Nanobody variants against yeast prephenate dehydrogenase

A tyrosine sits among glutamates on a helix of TYR1, the NADP+-dependent prephenate dehydrogenase of Saccharomyces cerevisiae. That helix and its neighbouring loops and helices form our target site, and our binder is a nanobody. Every structure here, and every verdict on whether binding rises, falls or holds, is computed rather than measured.

The target sequence is: KVIGIIGLGDMGLLYANKFTDAGWGVICCDREEYYDELKEKYASAKFELVKNGHLVSRQSDYIIYSVEASNISKIVATYGPSSKVGTIVGGQTSCKLPEIEAFEKYLPKDCDIITVHSLHGPKVNTEGQPLVIINHRSQYPESFEFVNSVMACLKSKQVYLTYEEHDKITADTQAVTHAAFLSMGSAWAKIKIYPWTLGVNKWYGGLENVKVNISLRIYSNKWHVYAGLAITNPSAHQQILQYATSATELFSLMIDNKEQELTDRLLKAKQFVFGKHTGLLLLD

The starting nanobody is: EVQLLESGGGEVQPGGSLRLSCAASGFTFSSYEIHWYRQAPGKQREWVSTITDGGDTNYASSVKGRFTISRDNAKNTLYLQMSSLRAEDTAVYYCAKETQYNWRDYSEDFWGQGTLVTVKP

A model of the two together, with the target as the first chain:
């Protein structure tokens, strides 16, 4: 069986190399206009580079679309119809609703839809990292087993979710935390107080330095990554609104001098955070 | 704001050498693979060389053995050492912090202004 990868960004390349190292046959493409450049760049690679996604789709038994969420619909519309009968198709996007909609709309009806999301960056050792696998449509009984066998070479911790569960969990854990730190940076910019110029390392302990560094890392991300986490995920909108509402409510308690109610709110949140499930949030 | 500023171009005789620099700001330079591209008059831009964040290098066949890419993460600077220059190396050279792959629409921020290298007959 042959694995197709459409998109040779960092994650697509990681998958291509991992699969070929494990002995799988892999056929890859990216944008056709860069075929000659990519052929030179990857001349010693174990995967086969082909000119376009039609060639990938017509030869592959399992196709992974490794493209950004904002582009998935257009690319699947172009190459999805070239898929063989019974091909397994999935993506790697961080927000699953757009890719599921694209697959449902443009793929032949006899394709299976099993998609994934590696919850780590492309430069991280994959072993032990979370890998979400979403079995959305399996008409052939062997398809899910095949995808699991292919993904085994990553040695990741496999987590099985629906796409709805994935998007909600991603909104709760990634989109909201990004929004919180981005909002903190925006506040700093608005009041023109930059913690690093005020001598953060001189005045603040390790916890404040950690918060500043997380903010810097989030601001260094490519903006289309954040768009996938926040703008295109409807579950993220609700969770970001709840964050903003909670922040406003806490502020209102502060300016109204409601110390008892503020304390009760914070103690309830603390009990939830440190209940039976976590004691690991206490950092230096 | 991402900024890439190329320098070091100039006129040189065939067989000569030049060292190009690219000063980077507005992003975490050490976390990105960085590329050199070039564009000769009337031609499309072409990939020249890449250096990964881990220091691995790769080169187009037309320059392999003659050009050397390097980086100094402490100075946020990318270099291209060019030797054995030929007339066909005449081009505007650009650095880029990302590739044009993966169906991305690139902004003007993707490229620096470029630095002209002219190899005179």
């Amino acid at each position: 069986k042959v694995i197709g990868i459409i998109g040779l960004g960092d994650m697509g390349l990681l998958y291509a190399n991992k699969f070929t190292d494990a002995g799988w046959g892999v056929i890859c493409c990216d944008r056709e206009e860069y075929y000659d450049e990519l052929k030179e760049k990857y001349a010693s690679a174990k995967f086969e580079l082909v000119k376009n996604g039609h060639l990938v789709s017509r030869q592959s038994d399992y196709i992974i679309y490794s493209v950004e969420a904002s582009n998935i619909s257009k690319i699947v519309a172009t190459y999805g119809p070239s898929s063989k009968v019974g091909t397994i198709v999935g993506g790697q996007t961080s927000c699953k609703l757009p890719e599921i909609e694209a697959f449902e709309k443009y793929l032949p009806k006899d394709c299976d839809i099993i998609t994934v999301h590696s919850l780590h960056g492309p430069k991280v050792n994959t072993e032990g990292q979370p890998l979400v696998i979403i079995n959305h449509r399996s008409q052939y009984p062997e398809s899910f087993e095949f995808v699991n066998s292919v993904m085994a070479c990553l040695k990741s911790k496999q987590v099985y979710l629906t796409y709805e569960e994935h998007d909600k969990i991603t909104a709760d854990t990634q989109a909201v935390t990004h929004a919180a730190f981005l909002s903190m940076g925006s506040a700093w910019a608005k009041i023109k107080i930059y913690p690093w110029t005020l001598g953060v390392n001189k005045w603040y302990g390790g916890l404040e330095n950690v918060k500043v560094n997380i903010s810097l890392r989030i601001y260094s991300n490519k903006w289309h990554v954040y768009a996938g986490l926040a703008i295109t995920n409807p579950s993220a909108h609700q969770q970001i609104l709840q964050y903003a509402t909670s922040a406003t409510e806490l502020f209102s308690l502060m300016i109204d001098n409601k110390e008892q109610e503020l304390t009760d709110r914070l103690l309830k949140a603390k009990q939830f955070v440190f209940g039976k499930h976590t004691g690991l949030l206490l950092l230096d | 704001e991402v900024q890439l500023l190329e320098s070091g171009g100039g006129e040189v005789q065939p067989g000569g050498s030049l060292r190009l620099s690219c000063a980077a700001s507005g992003f975490t330079f050490s976390s990105y693979e960085i590329h050199w591209y070039r564009q000769a008059p009337g031609k499309q831009r072409e990939w020249v060389s890449t250096i990964t964040d881990g220091g691995d290098t790769n080169y187009a066949s037309s320059v392999k053995g003659r050009f050397t890419i390097s980086r100094d993460n402490a100075k946020n600077t990318l270099y291209l050492q060019m030797s054995s220059l030929r007339a066909e190396d005449t081009a505007v050279y650009y650095c880029a912090k990302e590739t044009q792959y993966n169906w991305r629409d690139y902004s003007e921020d993707f490229w620096g202004q470029g630095t002209l290298v002219t190899v005179k007959p």

Numbering runs sequentially along each chain, without an antibody scheme. Each variant is built on the running best and compared with it.

We begin with D53E+E98D, and the takeaway is that predicted binding improves. The starting design has no reliable placement on the target, whereas this variant settles into one. Both swaps keep a negative charge, lengthening a side chain in CDR2 and shortening one in CDR3. Neither new residue holds a steady target contact, so the contacts don't explain the gain. The pair carries forward.

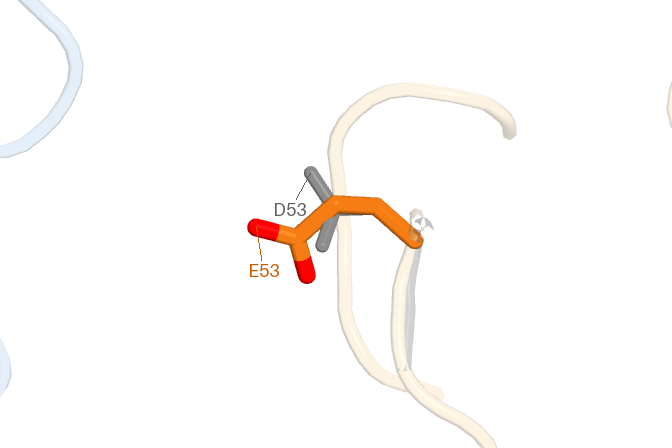
D53E, with the old binder laid onto the new pose, the old side chain gray and the new one orange; target residues, blue in close-ups, are too distant to be drawn. Here and below, any dashes link polar atoms that lie close in one sampled model; some don't hold up in repeat predictions, and the text doesn't count them.

W103Q, in CDR3, is predicted to render the binder far less potent than the running best. The binder's Trp103 lies against the target's Ile6, Asp30, Arg31, Val67 and Ile75, with a backbone hydrogen bond to Asn71. With glutamine, the placement becomes uncertain. A smaller, polar amide probably cannot replace a broad ring on this partly hydrophobic surface.

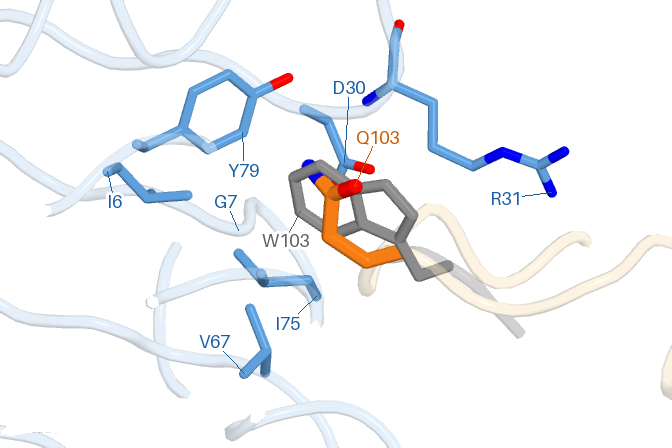
W103Q among the target's Ile6, Asp30, Arg31, Val67, Ile75 and Tyr79.

Under E53D+T99F, modelled binding is far worse. Neither Glu53 in CDR2 nor Thr99 in CDR3 has a consistent partner on the target, yet the variant no longer docks convincingly. The bulky phenylalanine might disturb the loop, but the contacts offer no explanation, and we can't separate the swaps.

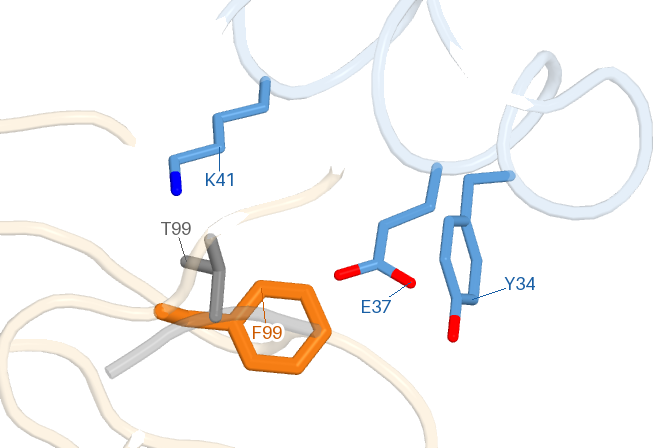
T99F with the target's Tyr34, Glu37 and Lys41.

Here's the takeaway for E53D+D98S: predicted binding deteriorates. These swaps shorten the CDR2 acid and remove a charge from CDR3, and no dependable pose emerges. Neither replaced residue touches the target steadily in the running best, so the cause remains open.

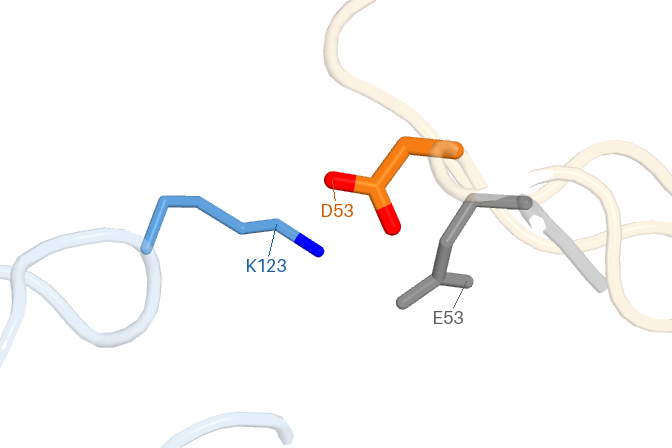
E53D with the target's Lys123.

E53D+W103Y may leave the binder less potent, according to the prediction. Tyrosine keeps an aromatic ring at binder position 103, but the complex is poorly defined. Perhaps the smaller ring cannot span the target's Ile6, Val67 and Ile75 as tryptophan does, although the CDR2 swap could share the blame.

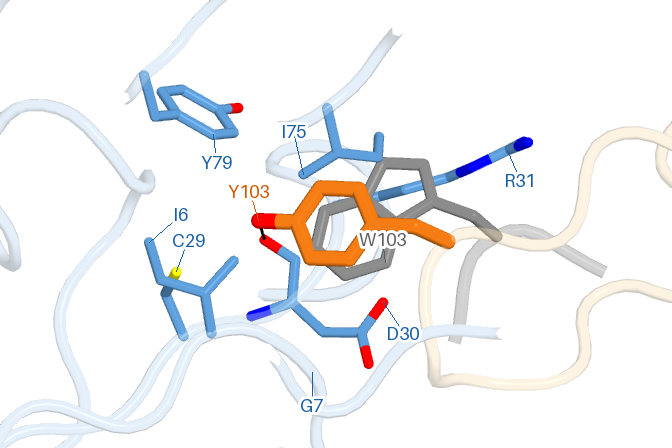
W103Y among the target's Ile6, Asp30, Arg31, Ile75 and Tyr79.

Under Y101W, in CDR3, computed binding is far worse. The binder's Tyr101 rests on the target helix at Tyr34, Glu37 and Leu38, and hydrogen-bonds to Glu37. With tryptophan there is no trustworthy pose, suggesting that the larger ring fits poorly beside this helix.

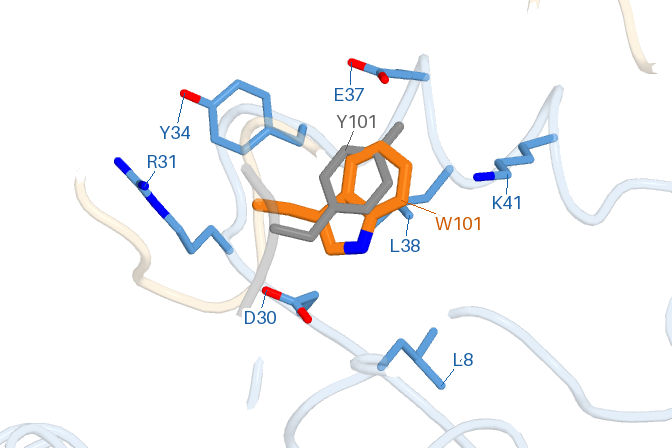
Y101W beside the target's Tyr34, Glu37, Leu38 and Lys41.

For N102G+F110Y, both in CDR3, the takeaway is that predicted binding improves. The binder's Asn102 sits against the target's Gly9 and makes a backbone hydrogen bond to Asp30. Gly102 keeps that bond and adds one, backbone to backbone, with the target's Glu68. At binder position 110, phenylalanine only grazes the target's Lys222, and tyrosine makes no lasting contact.

The pose also shifts: the binder's Trp103 reaches the target's Tyr79, and the binder's Asp105 hydrogen-bonds to the target's Ser70 and Asn71. Glycine plausibly lets the loop settle closer, though neither swap is tested alone. Both join the running best.

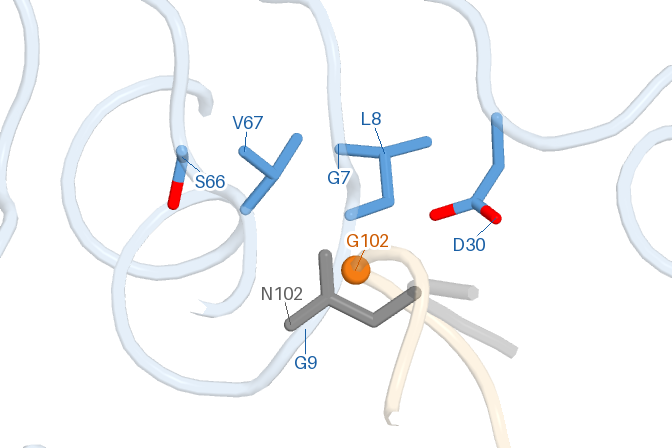
N102G with the target's Gly7, Leu8, Gly9, Asp30, Ser66 and Val67.

W103M is expected to make the binder far less potent. Its Trp103 now contacts the target's Gly7 and Tyr79 along with its earlier partners, and methionine leaves the placement unresolved. Being hydrophobic is apparently insufficient here; the ring's flat, rigid shape probably matters too.

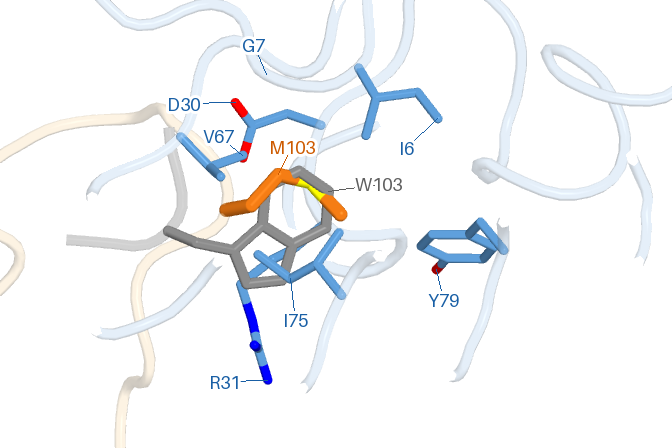
W103M among the target's Ile6, Gly7, Arg31, Val67, Ile75 and Tyr79.

Under Y101H, predicted binding is worse. The binder gives up tyrosine's fit against the target's Tyr34, Glu37 and Leu38, and no clear arrangement replaces it. Histidine is smaller and more polar, which may suit the hydrophobic part of this patch less well.

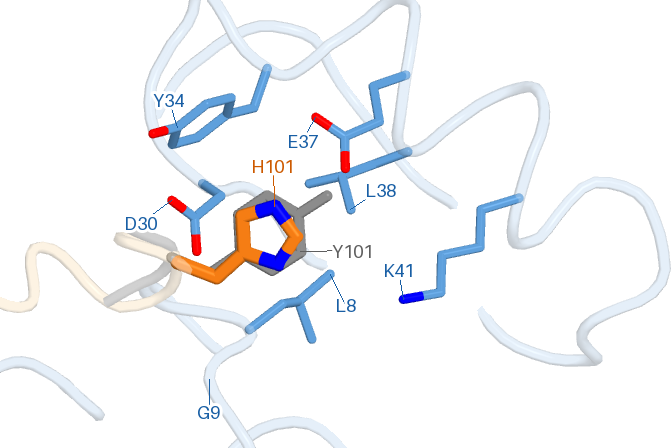
Y101H beside the target's Asp30, Tyr34, Glu37 and Leu38.

Here's the takeaway for Q100G, in CDR3: modelled binding improves greatly. The binder's Gln100 leans on the target's Tyr34, whereas glycine only brushes Asp30, Arg31 and Tyr34. Meanwhile Arg45, in the nanobody framework, comes to rest against that same tyrosine. Removing the side chain may make room for the framework, or let the loop bend more comfortably. This variant becomes the running best.

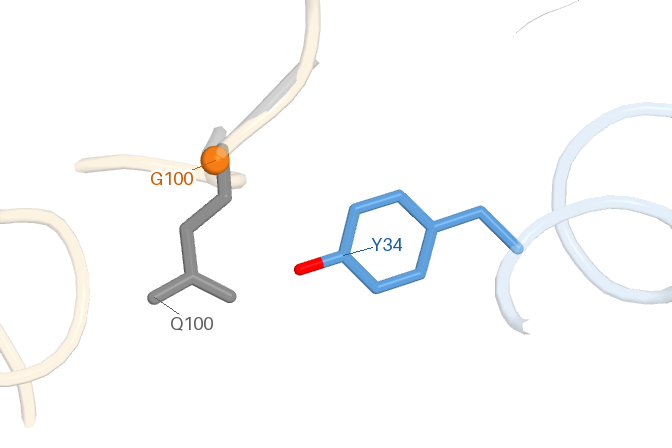
Q100G beside the target's Tyr34.

Y101G+D105N is predicted to render the binder far less potent. Glycine removes the ring that meets the target helix, while asparagine neutralizes the acid that hydrogen-bonds to the target's Ser70 and Asn71. The variant cannot be placed reliably, and either swap, or both, could be responsible.

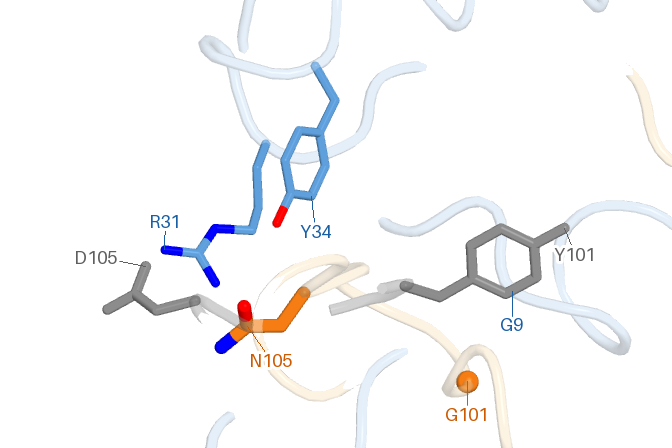
Y101G+D105N, with the old binder laid onto the new pose, near the target's Gly9, Arg31 and Tyr34.

Under N58Q+G102Q, computed binding is far worse. Asn58, in CDR2, only skims the target's Lys41, while the binder's Gly102 bonds through its backbone to the target's Asp30 and Glu68. The variant has no convincing pose. A long side chain at 102 might crowd those bonds, but this pair doesn't isolate that effect.

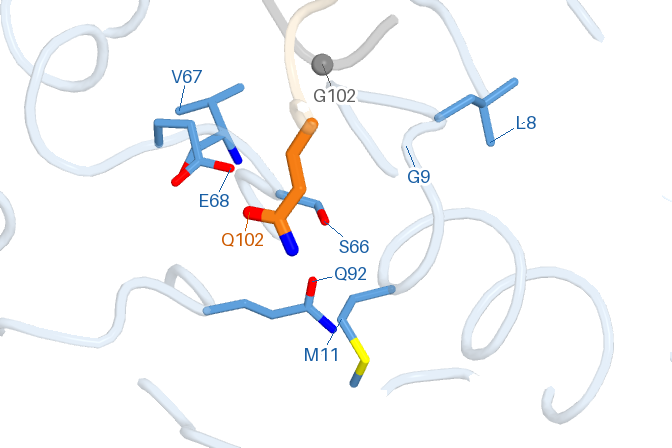
G102Q with the target's Leu8, Gly9, Met11, Ser66, Val67 and Glu68.

For Y101L, the takeaway is that predicted binding holds about steady. Leucine keeps contact with the target's Tyr34 and Leu38 and adds Asp30, but loses the packing and hydrogen bond with Glu37. Elsewhere, the binder's Arg45 hydrogen-bonds to the target's Tyr34, the binder's Glu53 meets the target's Lys123, and the binder's Asp105 approaches the target's similarly charged Glu68. These changes may offset one another. Well-fitting hydrophobic bulk seems to matter more here than the hydroxyl. The running best keeps tyrosine.

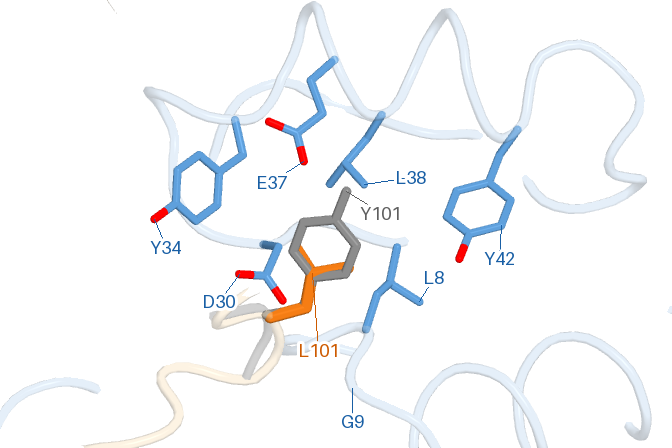
Y101L beside the target's Asp30, Tyr34, Glu37, Leu38 and Tyr42.

G102F is expected to leave the binder far less potent. Glycine's backbone bonds to the target's Asp30 and Glu68 give way to an uncertain pose. Since asparagine is accommodated here in earlier variants, the position seems to allow a modest side chain, with too little room for a phenyl ring.

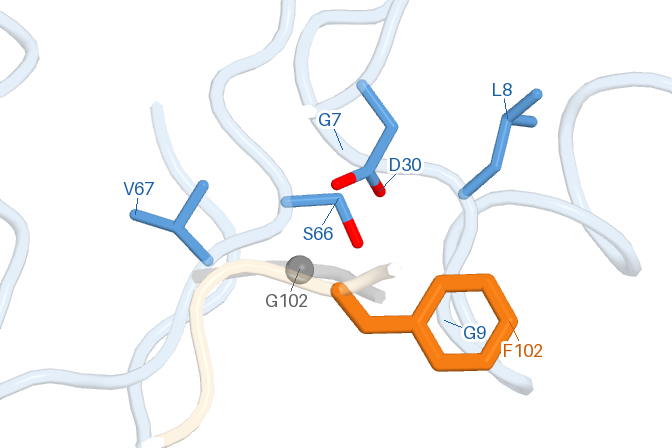
G102F with the target's Gly7, Leu8, Gly9, Asp30, Ser66 and Val67.

The best design overall carries D53E+E98D+Q100G+N102G+F110Y. It is predicted to bind far better than the start, with a confidently modelled interface.

Its sequence is: EVQLLESGGGEVQPGGSLRLSCAASGFTFSSYEIHWYRQAPGKQREWVSTITEGGDTNYASSVKGRFTISRDNAKNTLYLQMSSLRAEDTAVYYCAKDTGYGWRDYSEDYWGQGTLVTVKP

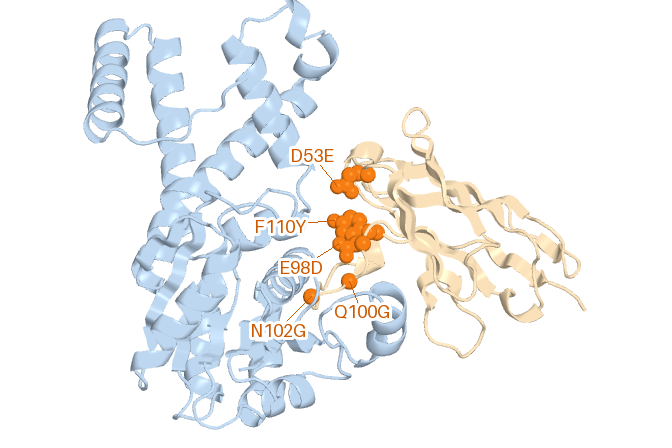
The whole final complex, with the target pale blue, the binder pale orange and the side chains that differ from the start as orange spheres.

So what does this target want? The predictions favor a CDR3 anchored by Trp103, spread across the target's Ile6, Arg31, Val67, Ile75 and Tyr79. They favor tyrosine or leucine at binder position 101, against the target's Tyr34 and Leu38, with glycine on either side; the evidence for glycine is cleanest at 100. In the final model, the binder's Asp105 hydrogen-bonds to the target's Ser70 and Asn71, and the binder's Asp98 forms a salt bridge with the target's Lys222.

The framework takes part too, although no variant tests it. Its Tyr37 hydrogen-bonds to the target's Glu37, and its Arg45 forms a salt bridge with that same acid. Its Trp47 lies along the target helix, and its Ser61 hydrogen-bonds to the target's Glu40.

The predictions argue against replacing the binder's Trp103, putting tryptophan or histidine at 101, or adding bulk at 102. They favor well-fitted anchors, with small neighbours that seem to give those anchors room to settle.